# Designing a minibinder against demethylmenaquinone methyltransferase

The target was demethylmenaquinone methyltransferase from Clostridia.

Target sequence: MEQKEFFNSMAYEWDTYCKHDTEKIKLILKLLGIKEGSKVLDVGTGTGVLVPYLFTYVGVNGKVTAIDAAEKMIEVAQSKYNFDNVSFICGDVLKEDLPKETFDYTICYSVFPHFQDKLEIIDTISKLLKSGGKLIICHSQSRDAINNMHKKASEVVAEDNLPDMETIKSYFQQVGIRTTHQIDNDEMFVIIGEK

Starting binder sequence: SQEEEMEEFFELVEKMFMRYVEKHGLDPEKYRELFRRKAKKYRKIARRIIREGEKEGGLTEEELNFLQNIIFFELVEEIAEEMKKQ

Modelled complex:
């Protein structure tokens, strides 16, 4: 029996029952202000949670590049979304030879805690941005909710923490990214920078 | 209760799994037992997390949804690995 087929079937069906926080995602992406025709990099795309929203915002003349190192996640995302202007890459963004100064937006949604060298990842994805492009690190949950659940579920998942807002702002400053928006409350965690 | 919500979650995932089993002509008794055996660990973990959370006023809806997502993918991966040994 094909293990990839089983995993993909279950993951696909789970997405139909899963409670995605559509309203928070829309609010976050509205803050970013993605323009039609834009080129967007979705870092750590997972099963492609953002892809349908990004596809809608960039339109037919834009492009979405969605990257994740987890082969099984990319396979699920590809099985759900087959659009001419959406490309999936199975790989580590730190190792891929993506064109520098090309993207209008680079997005880390619900993935940033899992990067080992957080400054290195910010430096890498900022170099992929055009001048005036925007980088966002965002979550539909509070920092406390994320970090507390990772601690409580340490038997199941790695205890990867989301750093506090001041730490991430410091990383932006170190790589020459100007922080333009921040939200750090009981509902969500969002920081936007401009190159 | 949140324990009841988690039990409803496990029942939902079992139904999803058993639809896969039926669609692919697999032995329903064998694979229902496989699911329940693998799910036992995750039921125990979920119950512990919920009861610990009660000391702090319970899990938020966001925390509960997060827990369900974590358990779903870990359980499905573990079942996939077991099916590979078949």
């Amino acid at each position: 029996m094909e293990q990839k087929e089983f995993f993909n079937s279950m993951a696909y069906e789970w997405d139909t029952y899963c409670k995605h926080d559509t309203e928070k995602i829309k609010l976050i992406l509205k803050l970013l202000g993605i323009k039609e025709g834009s080129k967007v990099l979705d870092v750590g795309t997972g099963t492609g949670v953002l892809v349908p929203y990004l596809f809608t915002y960039v339109g037919v003349n834009g492009k979405v590049t969605a990257i994740d190192a987890a082969e099984k996640m990319i396979e699920v995302a590809q099985s759900k979304y087959n659009f001419d202007n959406v490309s999936f890459i199975c790989g580590d963004v730190l190792k891929e030879d993506l064109p520098k100064e090309t993207f209008d937006y680079t997005i880390c949604y619900s993935v940033f805690p899992h990067f080992q060298d957080k400054l290195e990842i910010i430096d890498t994805i900022s170099k992929l941005l055009k001048s005036g492009g925007k980088l966002i690190i965002c979550h539909s949950q509070s920092r406390d909710a994320i970090n507390n659940m990772h601690k409580k579920a340490s038997e199941v998942v790695a205890e990867d923490n989301l750093p506090d807002m001041e730490t991430i702002k410091s990383y932006f400053q170190q790589v020459g990214i100007r922080t333009t928006h921040q939200i750090d409350n009981d509902e969500m965690f969002v920081i936007i920078g401009e190159k | 209760s949140q324990e009841e919500e988690m039990e409803e979650f496990f029942e939902l995932v079992e139904k999803m799994f058993m639809r896969y089993v039926e669609k692919h002509g697999l032995d329903p008794e064998k694979y229902r037992e496989l699911f329940r055996r693998k799910a036992k660990k995750y039921r125990k973990i979920a119950r512990r997390i919920i009861r610990e959370g009660e000391k702090e006023g319970g899990l938020t809806e966001e925390e509960l949804n997060f827990l369900q997502n974590i358990i779903f993918f870990e359980l499905v991966e573990e079942i996939a690995e077991e099916m590979k040994k078949q």

All structures and binding effects described here were computed, and none was measured.

## R48L

The R48L variant was predicted to bind far more weakly than the starting design. In the binder's second helix, Arg48 had formed a salt bridge with target Glu155 and a hydrogen bond to the backbone of target Lys152. A leucine side chain can make neither, which probably explained the loss, although the variant could not be placed reliably on the target.

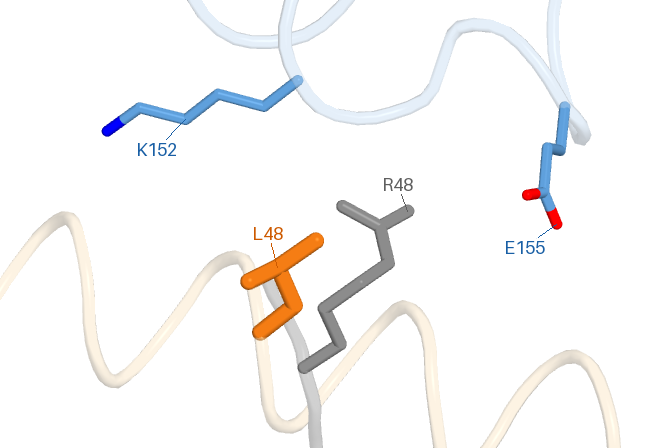
R48L beside target Lys152 and Glu155, with the old side chain in gray, the new one in orange and target residues in blue. Dashes in these pictures mark polar contacts in a single prediction; some don't hold up in repeat predictions, and the text doesn't count them.

## L12K and E63R

Together, L12K and E63R underperformed the starting design in silico by a wide margin. Binder Leu12, in the first helix, had rested against target Tyr17, and binder Glu63, in the third, against target Ala145 and Met149. Both swaps put long, positively charged side chains where the contacts had been largely nonpolar. No dependable binding geometry emerged, and neither swap could be blamed individually.

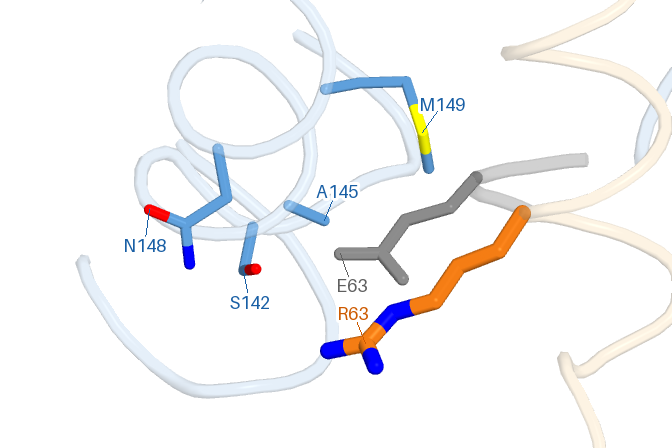
E63R with target Ser142, Ala145, Asn148 and Met149.

## M16N

M16N was predicted to destabilize the starting complex severely. From the binder's first helix, Met16 had reached target Met10, Glu13, Trp14 and Tyr17. Asparagine kept only Met10 and Glu13, and elsewhere binder Leu67 lost touch with target Met149. The shorter, polar side chain seemed a poor substitute for flexible methionine against the target's aromatic rings.

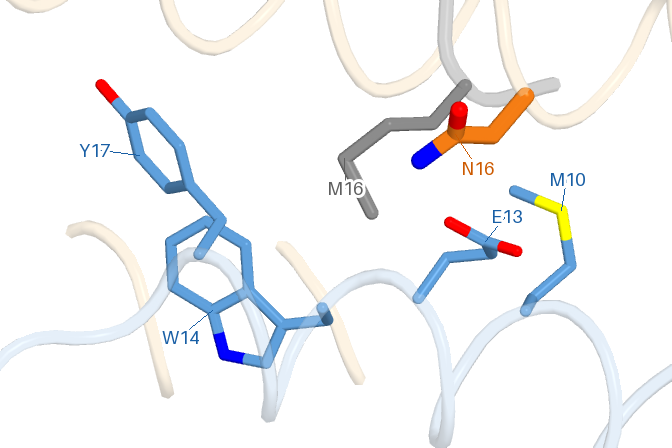
M16N among target Met10, Glu13, Trp14 and Tyr17.

## I79W

With I79W, predicted binding was weaker than for the starting design. Tryptophan at this third-helix position met target Phe6, as isoleucine had. Binder Glu77 gained contact with target Phe7, while binder Phe17 lost contact with target Met10. The large ring reached no new partner and may have disturbed the packing nearby.

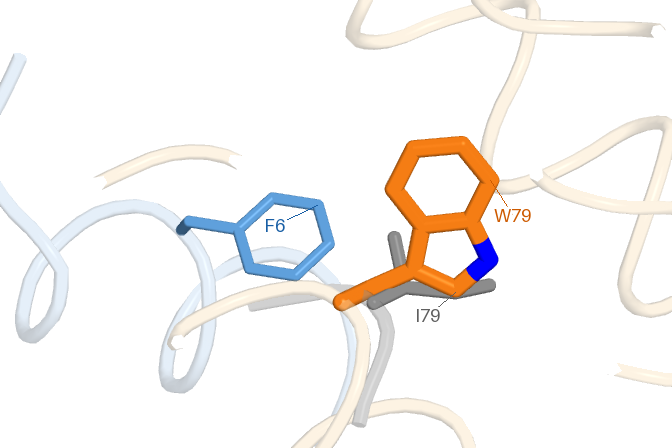
I79W next to target Phe6.

## V76Y

The V76Y swap was predicted to weaken binding greatly relative to the starting design. Val76, in the binder's third helix, had nestled among target Phe6, Phe7 and Met10. The variant's position on the target was too uncertain to reveal new contacts, but a space suited to valine plausibly lacked room for tyrosine's ring and hydroxyl group.

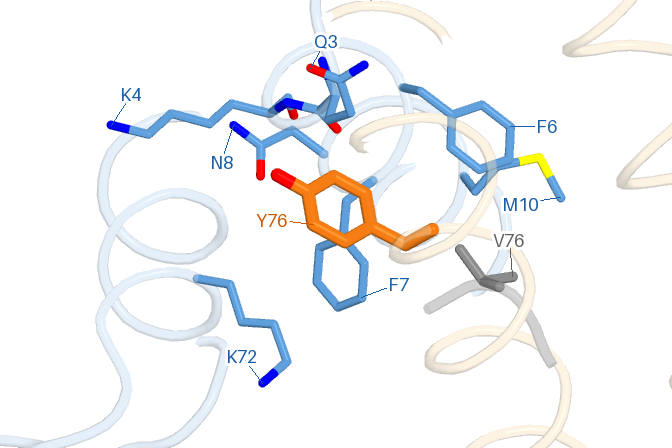
V76Y laid onto the earlier design's pose, with target residues including Phe6, Phe7 and Met10.

## N69L

N69L greatly underperformed in silico, leaving the starting design as the current lead. Asn69, in the binder's third helix, had both lain against target Trp14 and hydrogen-bonded to it. Leucine kept the contact without the bond, and binder Met16 and Gln68 also lost their contacts with Trp14. New contacts from binder Phe73 to target Ala11 and from binder Ala80 to target Gln3 did not compensate. The hydrogen bond may have held the tryptophan where neighboring side chains could reach it.

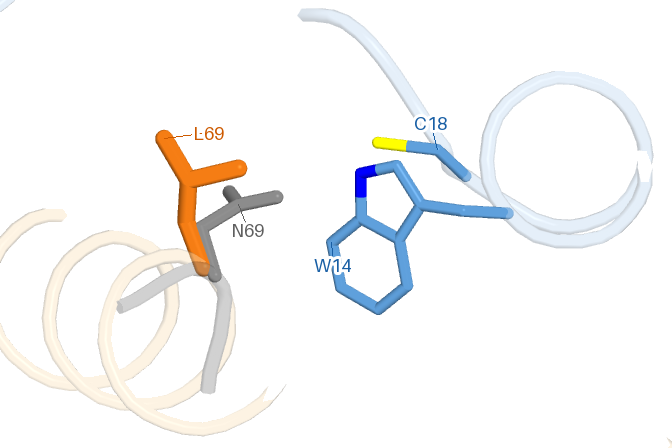
N69L with target Trp14 and Cys18.

## F66M

The F66M variant was predicted to bind more tightly than the starting design and became the current lead. Phe66, in the binder's third helix, had touched target Met149 and His150. Methionine gave up His150, kept Met149 and added target Gln141, Ala145 and Ile146. Its flexible chain apparently followed this surface better than a rigid ring did.

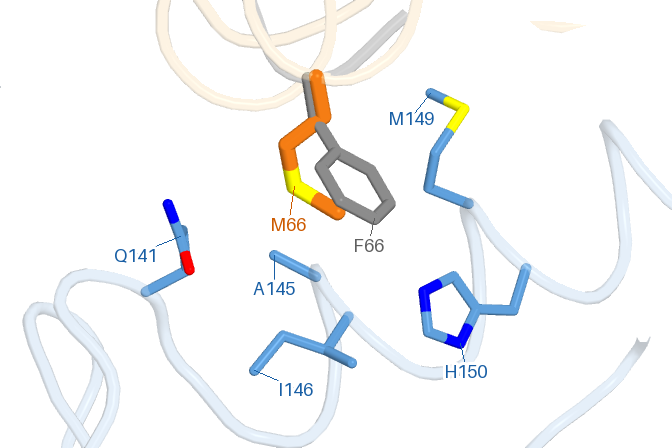
F66M with target Gln141, Ala145, Ile146, Met149 and His150.

## E77I

Added to the F66M lead, E77I was predicted to destabilize the complex and was not kept. In that lead, Glu77 on the binder's third helix formed a salt bridge with target Lys72. Isoleucine traded this for a nonpolar contact with target Phe7, and the result suggested that the charge pair was worth more in this setting.

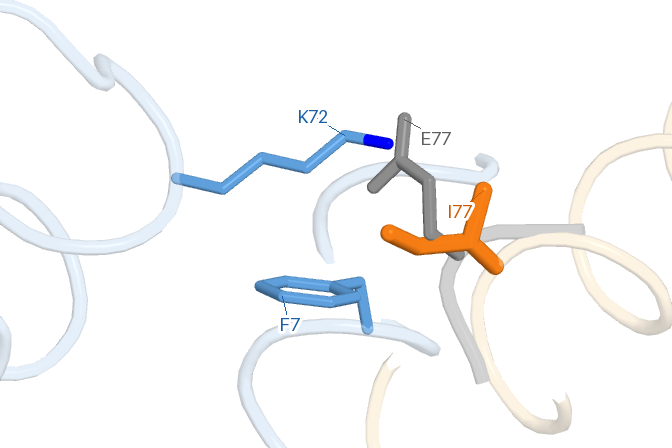
E77I near target Phe7 and Lys72.

## F73W

F73W outperformed the current lead in silico and was carried forward with F66M. In the binder's third helix, Phe73 had contacted target Phe7, Trp14, Thr47 and Met73. Tryptophan retained them all and also reached target Ala11, so its larger ring probably filled this mostly hydrophobic site more completely.

Elsewhere, binder Gln68 lost contact with target Trp14, and binder Phe72 with target Ala11. Binder Glu62 also no longer sat close to the like charge of target Asp21, which may have helped.

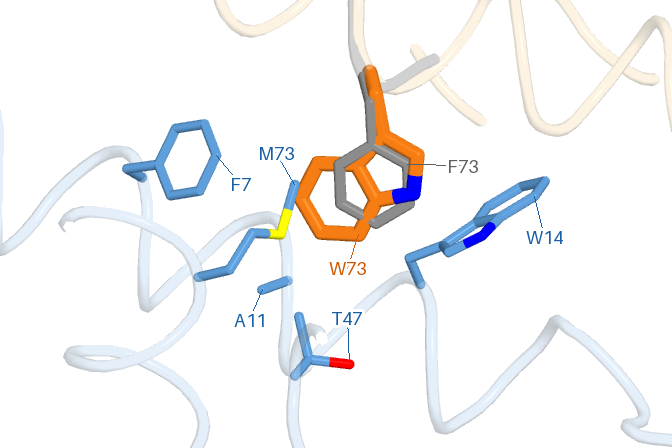
F73W among target Phe7, Ala11, Trp14, Thr47 and Met73.

## E81K

Predicted binding was essentially unchanged by E81K, so the current lead stood. Glu81, late in the binder's third helix, had formed a salt bridge with target Lys72 in that lead, whereas lysine only grazed target Gln3. The contacts did not explain why losing a bridge to Lys72 was tolerated here but appeared costly at binder position 77.

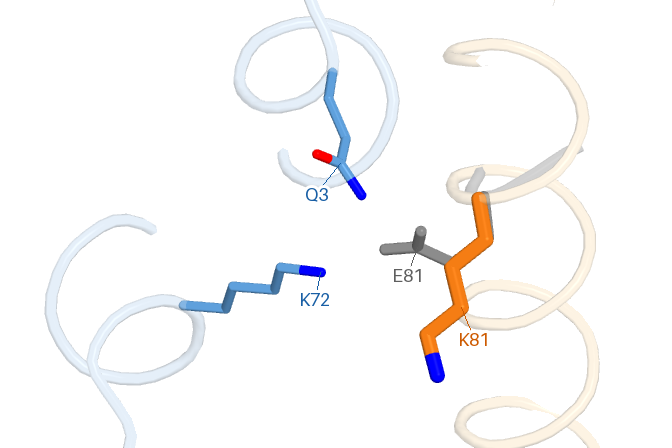
E81K near target Gln3 and Lys72.

## M16I

The M16I variant was predicted to bind more weakly than the current lead and was dropped. Isoleucine preserved methionine's contacts with target Met10, Glu13 and Tyr17 but missed target Trp14, which also lost its contact with binder Trp73. Hydrophobic character alone seemed insufficient, perhaps because the branched side chain lacked methionine's reach.

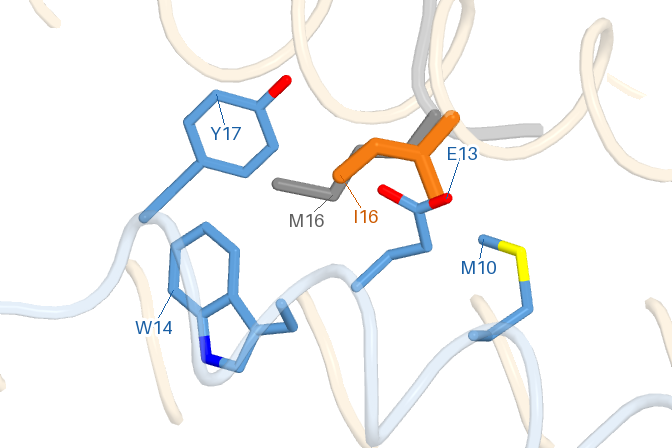
M16I with target Met10, Glu13, Trp14 and Tyr17.

## M16K

With M16K, predicted binding was far weaker than for the current lead, so methionine stayed. Lysine formed a salt bridge with target Glu13 but abandoned target Met10, Trp14 and Tyr17. Although long and flexible like methionine, it has a charged tip that is costly to bury, and the new bridge apparently could not repay the lost nonpolar contacts.

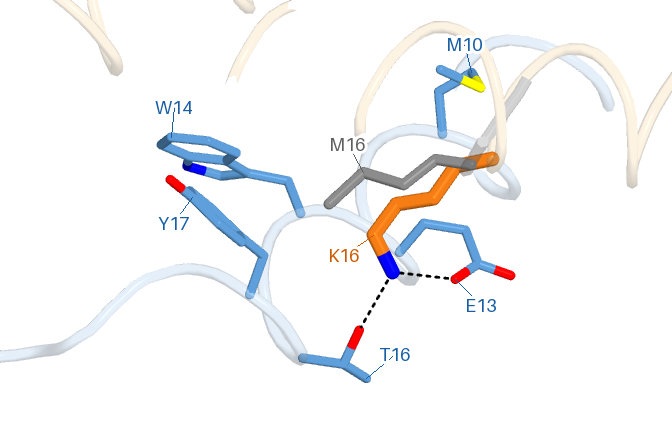
M16K with target Met10, Glu13, Trp14, Thr16 and Tyr17.

## H24N

H24N performed about as well as the current lead in silico and was not adopted. His24, in the binder's first helix, had leaned on target Glu5 and hydrogen-bonded to it. Asparagine made no consistent contact with the target, which suggested that this interaction contributed little.

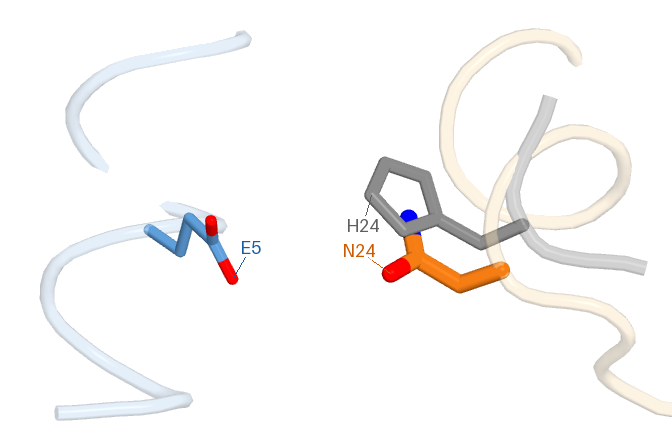
H24N near target Glu5.

## F72L and M83Y

The combination of F72L and M83Y was predicted to destabilize the complex greatly compared with the current lead, and neither was kept. Both lay in the binder's third helix. Phe72 had touched target Met10 and Trp14, of which leucine retained only Trp14. Binder Met83 had covered target Phe6, while tyrosine found no lasting partner. Binder Trp73 also lost contact with target Trp14. Thinner hydrophobic packing was a likely cause, but the share of each swap was unknown.

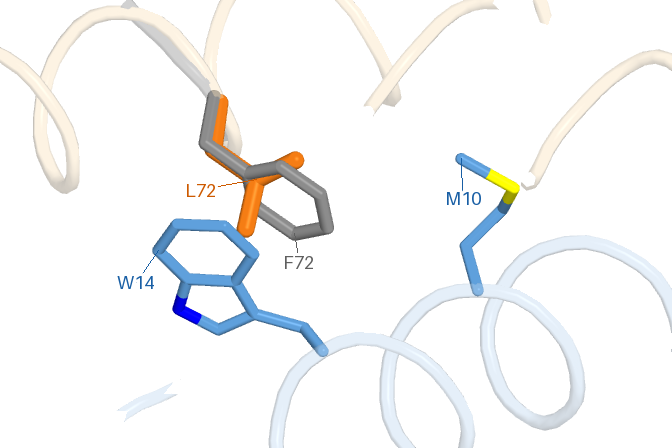
F72L beside target Met10 and Trp14.

## Y20F and E62D

The variant carrying Y20F and E62D was predicted to bind more tightly than the current lead, and both swaps were kept. In the binder's first helix, Phe20 maintained tyrosine's contacts with target Phe6 and Ser9 and added target Glu5. In the third helix, binder Asp62 preserved glutamate's salt bridge with target Lys24 and its contact with target Gln141. Removing the hydroxyl may have let the ring settle closer, or the shorter acid may have held its bridge with less loss of mobility. Neither swap was tested alone, so the gain belonged to the pair.

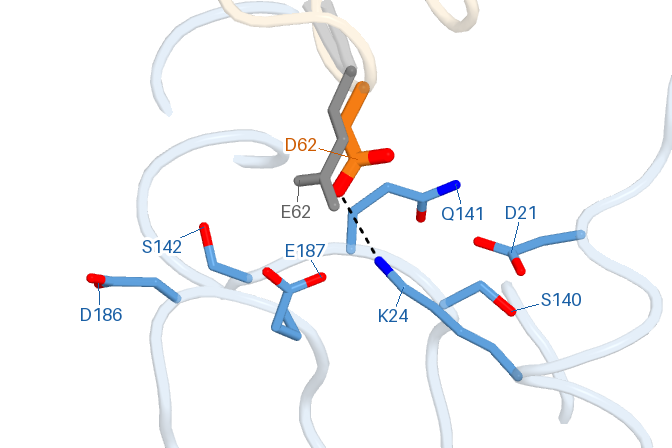
E62D with nearby target residues including Asp21, Lys24, Gln141 and Glu187.

## Y20F, E62D, F66M and F73W combined

The best design overall carried Y20F, E62D, F66M and F73W. It far outperformed the starting design in silico, and its interface was predicted with confidence.

Final binder sequence: SQEEEMEEFFELVEKMFMRFVEKHGLDPEKYRELFRRKAKKYRKIARRIIREGEKEGGLTEDELNMLQNIIFWELVEEIAEEMKKQ

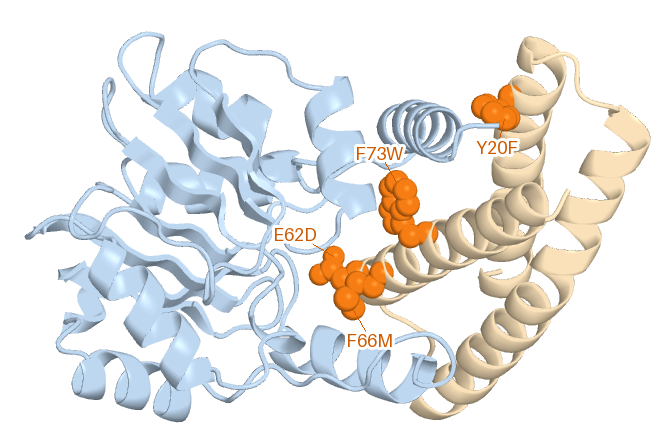
The whole final complex, with the target in pale blue, the binder in pale orange and the side chains changed by Y20F, E62D, F66M and F73W as orange spheres.

## What this target wanted from a binder

The predictions favored closely fitted hydrophobic side chains over target Phe6, Phe7, Met10, Trp14 and Tyr17. On the binder, that meant long, uncharged methionine at 16, a large tryptophan at 73, and compact valine and isoleucine at 76 and 79. Keeping binder Phe72 and Met83 was supported only as a pair. Target Trp14 appeared especially important: every replacement of binder Met16 lost contact with it, and binder position 69 favored an asparagine that hydrogen-bonded to it over leucine.

Across the rest of the interface, the predictions favored flexible methionine at binder position 66, against target Ala145, Ile146 and Met149, and arginine at binder position 48, engaging target Glu155 and the Lys152 backbone. Binder Phe20 and Asp62 were favored jointly, and glutamate was preferred to isoleucine at 77. Binder positions 24 and 81 tolerated the swaps tried there.

The changes to avoid, according to the predictions, were shortening or charging binder Met16, putting bulky aromatics at 76 or 79, introducing positive charges at 12 and 63 together, and trading the polar side chains at 48, 69 or 77 for aliphatic ones.